Nanobody substitutions at the surface of a HicB-like antitoxin

Target, a HicB-like antitoxin domain-containing protein: MQRIIKAEIYFDGESYCARTLDIDVFTQGKTLDEVIKNLKEAVALHLEDEVGYGLQGQSSILAMMEVAV

Starting nanobody (VHH): QVQLVESGGALVQPGGSLRLSCAASGFTVSKYVMRWYRQAPGKEREWVATIGRRRKYLAYEDSVKGRFTISRDDARNTVYLQMNSLKPEDTAVYYCAKSYPFGPYGWGGYSWGQGTQVTVSS

The starting site was an acidic, helical surface around target A44 and L45. Binder V33 and Y57 lay against target L45, while binder R35 and R53 formed salt bridges with target E41 and D49, respectively. The CDR2 backbone, from binder R53 to Y57, hydrogen-bonded to target E48.

All structures and outcomes came from a prediction model and its scoring of the interface, with nothing measured experimentally. Numbering is sequential along each chain, not by an antibody scheme, and all substitutions were in the binder.

1. The mutant T50S, G52H, Y57F, Y105F was inferior to the starting design by the score. It could not be placed reliably on the target. Binder G52 had sat at the edge of target L45 and E48, where a histidine may have lacked room, but its effect could not be separated from the other substitutions.

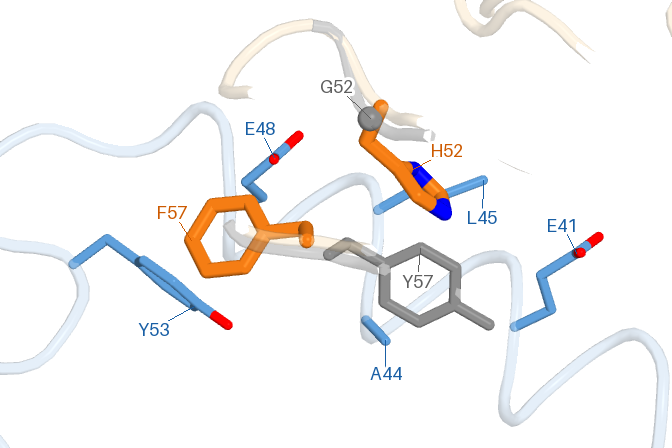
Y57F and G52H overlaid on the earlier pose near target E41, A44, L45 and E48, with old side chains gray, new ones orange and target residues blue. Only one of the repeated predictions is pictured each time, with dashes for its possible hydrogen bonds; only those that persist from model to model count as bonds in the text.

2. G52N, P104L and Y105A together were expected to reduce affinity relative to the start. No dependable binding mode emerged. Neither binder P104 nor Y105 had held a consistent target contact, so crowding at position 52 or an altered CDR3 shape was a possible cause.

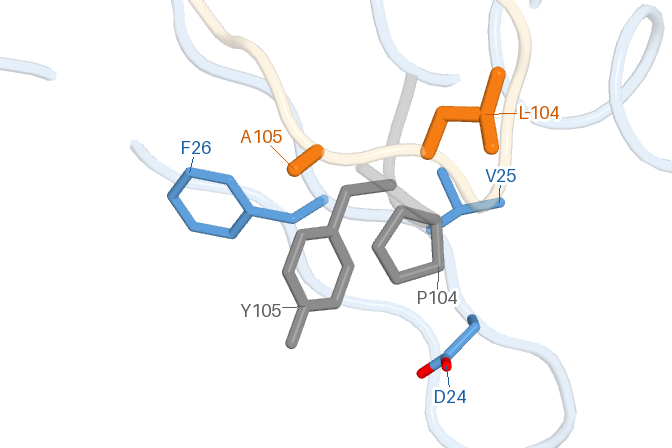
P104L and Y105A overlaid on the earlier pose, with target D24, V25 and F26.

3. With T50H, Y57K and W107T, the mutant scored as inferior to the start. Its placement was uncertain. Binder Y57 had covered target E41, A44, L45 and E48, and a flexible lysine probably replaced that broad ring poorly, despite the acidic surroundings.

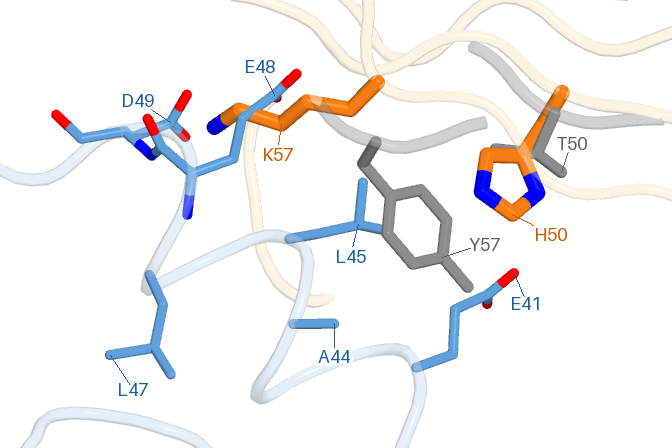
Y57K and T50H overlaid on the earlier pose, with target E41, A44, L45 and E48.

4. K56T, F102L and G106N were expected to enhance affinity greatly, and this mutant became the current lead. Binder T56 kept the backbone hydrogen bond to target E48 and added one from its hydroxyl, which sits close to the main chain and can reach the same carboxylate. In CDR3, the L102 backbone and N106 side chain both bonded to target T27, on a strand, from positions that had lacked stable contacts. Either loop, or both, could have supplied the gain.

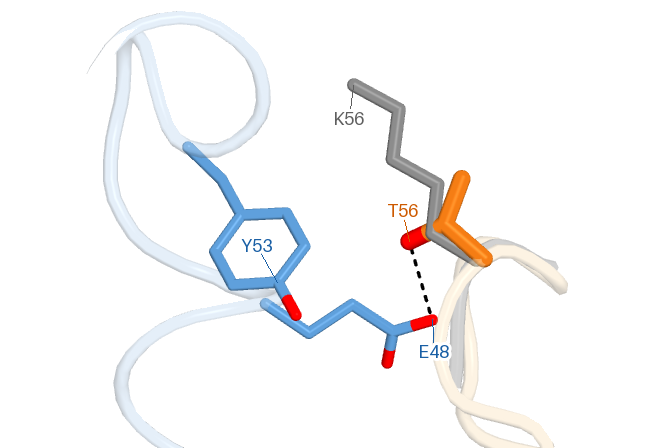
K56T with target E48 and Y53.

5. The combination T56R, P101N, N106D and Y110I was far inferior to the current lead by the score. Binder R56 lost the side-chain bond to target E48, and N101 gave up proline's packing against target L45. Binder D106 still bonded to target T27 and also reached the Q28 backbone, so the losses on the helix seemed the likelier cause.

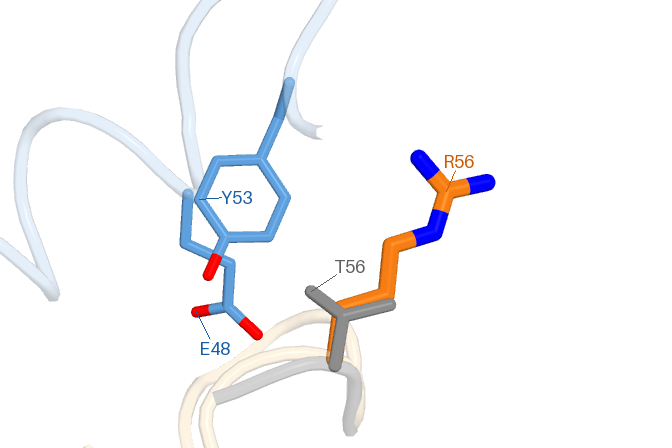
T56R with target E48 and Y53.

6. G52K, R55H and Y57N were expected to reduce affinity sharply. The model found no convincing arrangement for the complex. A long lysine replacing glycine and a small amide replacing the aromatic ring may both have disturbed the fit of CDR2 around target L45 and E48.

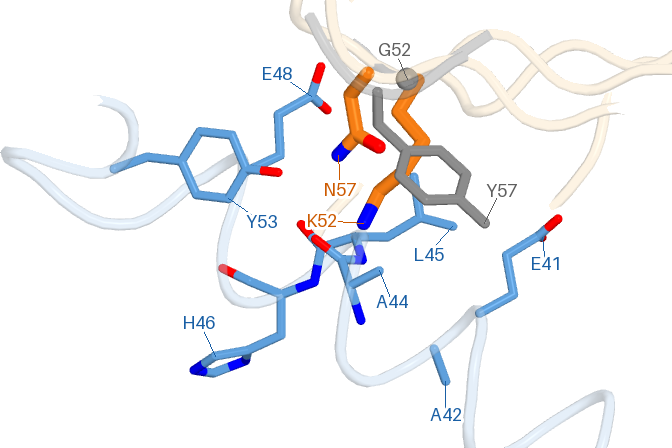
Y57N and G52K overlaid on the earlier pose, with target E41, A44, L45 and E48.

7. The mutant R55G, T56R, P101S was inferior to the current lead by the score. Binder positions 53, 54 and 55 lost their backbone bonds to target E48, and the threonine hydroxyl bond went too. Binder S101 still rested against target L45, which pointed to a loosened CDR2 as the problem.

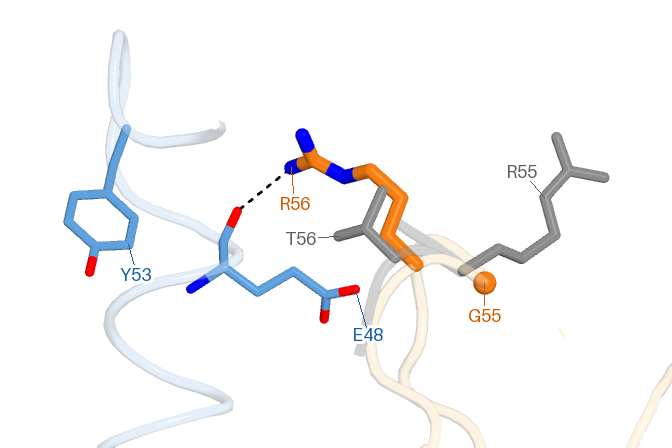
T56R and R55G with target E48 and Y53.

8. For R54H, Y57R and G103Y, a large reduction in affinity was expected. No reliable pose was obtained. Binder R54 had bonded to the backbone of target D49 and E50, a reach that histidine may not match. Binder G103 had skirted target N38, E41 and A42, where tyrosine was perhaps too bulky, and the Y57 ring was also gone.

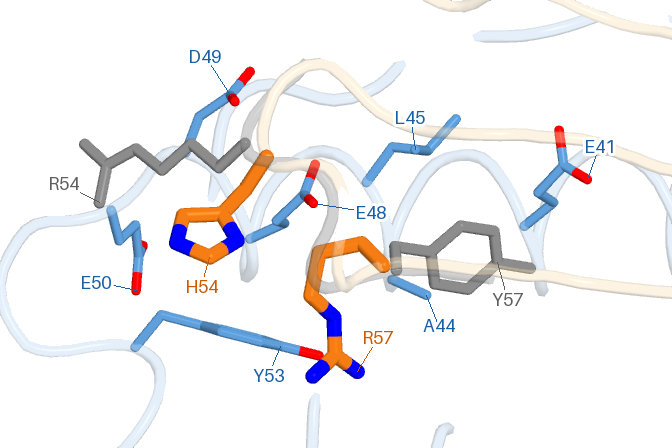
Y57R and R54H overlaid on the earlier pose, with target E41, L45, E48, D49 and E50.

9. T56R, P101S and L102Q gave a mutant that scored as inferior to the current lead. Binder S101 preserved the packing on target L45, and Q102 the backbone bond to target T27. Binder R56 gained a bond to the target Y53 backbone but lacked threonine's side-chain bond to target E48, suggesting that the latter was worth more.

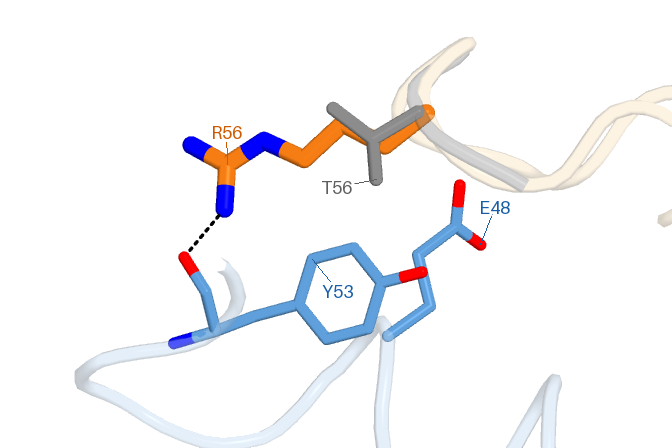
T56R beside target E48 and Y53.

10. T56M, P101Y and G103P were expected to reduce affinity substantially. The binding geometry was left unresolved. Methionine had no hydroxyl to offer target E48, while removing one proline and adding another may have reshaped CDR3 where it passed target A42 and L45.

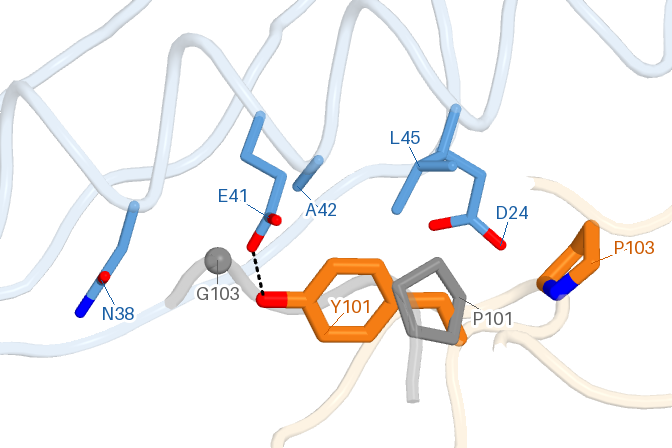
P101Y and G103P with target N38, E41, A42 and L45.

11. With G52A, P101N and L102F, the mutant was far inferior by the score. Binder N101 touched target L45 and bonded to the A42 backbone, and binder F102 kept the backbone bond to target T27. However, binder R53, R54 and R55 all lost their backbone bonds to target E48. Even a methyl group at position 52 may have distorted the adjoining turn, although G52A was not tested alone.

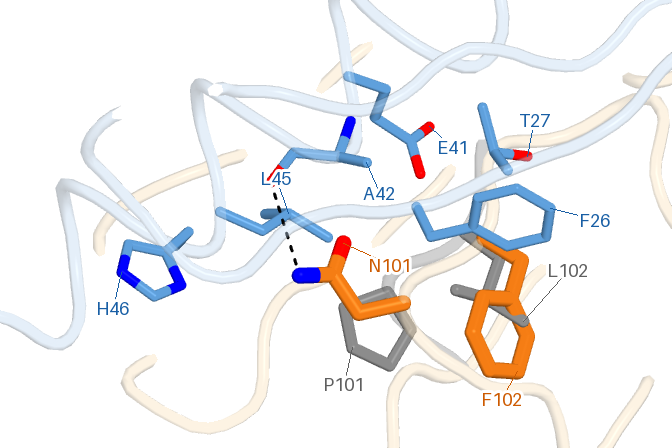
P101N and L102F with target F26, T27, A42 and L45.

12. R54K, Y57T, P101K and G103N were expected to reduce affinity markedly. The nanobody could not be positioned with confidence. Binder Y57 and P101 had both lain against target L45, and their more polar replacements probably covered that leucine less well.

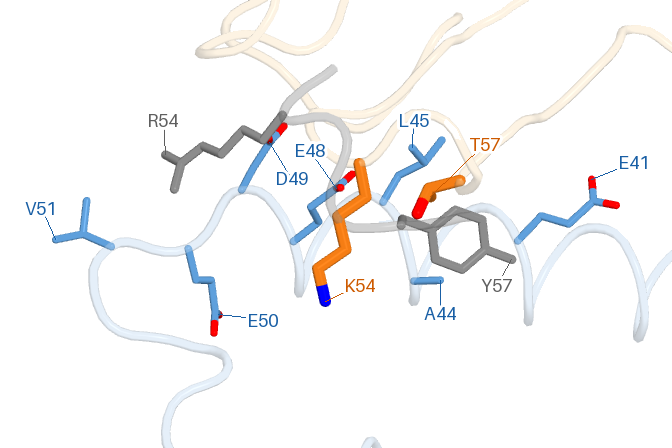
Y57T and R54K with target E41, L45, E48, D49 and E50.

13. The set T56R, Y105E, N106G scored as far inferior to the current lead. It yielded no trustworthy complex. In the lead, binder Y105 had leaned on target E34 and K37, so glutamate removed a ring and may have been repelled by target E34. The other substitutions removed side chains that had bonded to target E48 and T27.

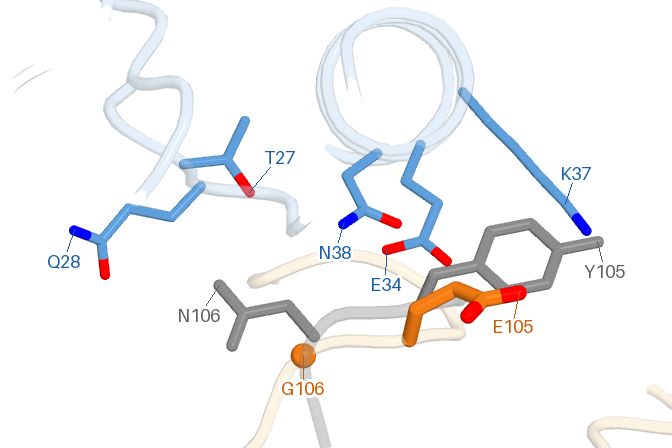
Y105E and N106G with target T27, E34, K37 and N38.

14. R55G, T56R, L102Q and N106V were expected to reduce affinity greatly. Both hydrogen bonds to target T27 disappeared: binder V106 had no polar side chain, and Q102 only grazed target A42. Binder G55 kept its backbone bond to target E48, but the T56 hydroxyl bond was lost, so both loops appeared weakened.

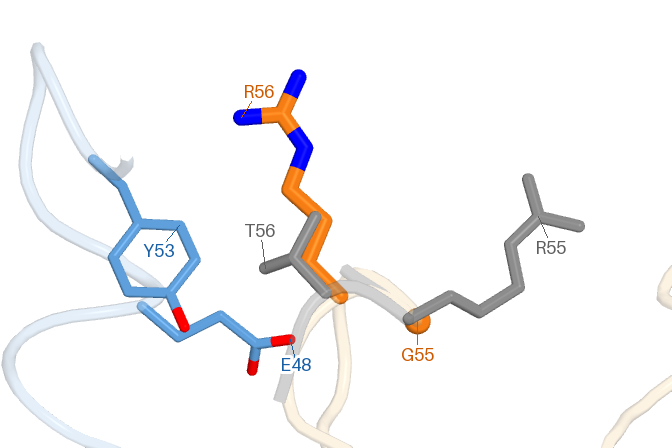
T56R and R55G beside target E48 and Y53.

15. The mutant G52Y, Y57R, P101D, G103S was far inferior by the score. Its orientation on the target was uncertain. Binder positions 52, 57 and 101 had all bordered target L45, and placing a bulky ring and two charges around this nonpolar residue plausibly spoiled the fit.

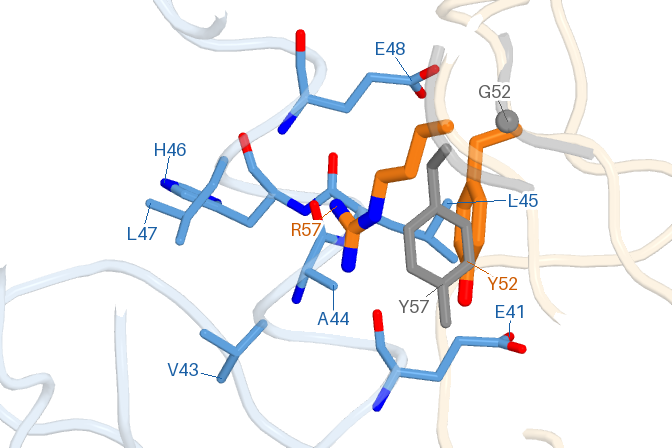
Y57R and G52Y overlaid on the earlier pose, with target E41, A44, L45 and E48.

16. R55G, Y100D, P101S and Y110N were expected to enhance affinity, and the mutant became the current lead. Binder G55 retained the backbone bond to target E48, S101 stayed against target L45, and the unchanged Y57 gained a hydrogen bond to target E41. Binder D100 only brushed target L45 and N110 had no consistent partner, so the substituted residues' own contacts did not explain the gain. R55G and P101S had previously appeared only alongside T56R, which may account for those poorer results.

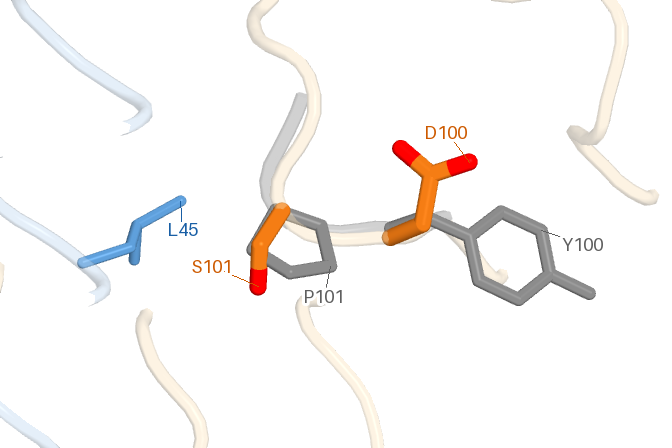
P101S and Y100D with target L45.

Mutant 16 was the best design overall, carrying K56T, F102L and G106N from mutant 4 plus R55G, Y100D, P101S and Y110N. It was far superior to the start by the score, and its interface was predicted with moderate confidence.

Final nanobody: QVQLVESGGALVQPGGSLRLSCAASGFTVSKYVMRWYRQAPGKEREWVATIGRRGTYLAYEDSVKGRFTISRDDARNTVYLQMNSLKPEDTAVYYCAKSDSLGPYNWGGNSWGQGTQVTVSS

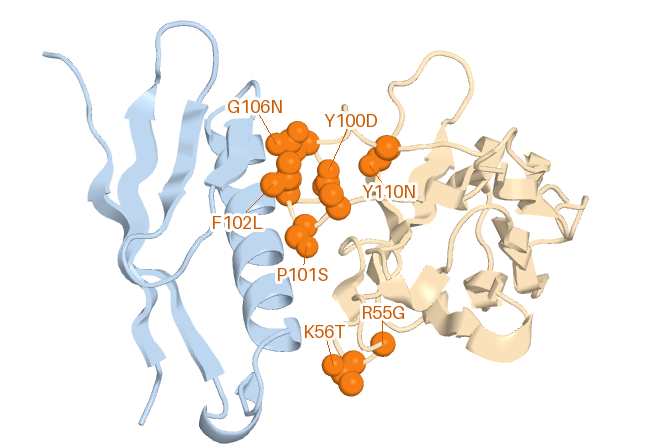
The final complex, with the target pale blue, the binder pale orange and side chains that differ from the start as orange spheres.

The predictions favored a binder that held target E48 with the CDR2 backbone and a short hydroxyl side chain, threonine, at position 56. Binder Y57 spread an aromatic ring over the helix, joining V33 and a compact proline or serine at 101 around target L45. Binder R35, T50 and Y57 supplied polar partners for target E41, while binder R53 and R54 engaged target D49. Position 55 worked through its backbone and accepted glycine. In CDR3, the favored arrangement had the L102 backbone and a polar N106 bonding to target T27, with binder P104 and Y105 lying along the helix near target N38.

The predictions disfavored every mutant that added a side chain at binder G52 or G103, or replaced R54, T56, Y57 or Y105. Although the site was acidic, no mutant introducing lysine or arginine improved the score, which suggested that fit and hydrogen-bond geometry mattered more than extra positive charge. Because substitutions always came in groups, these preferences for individual positions remained inferences.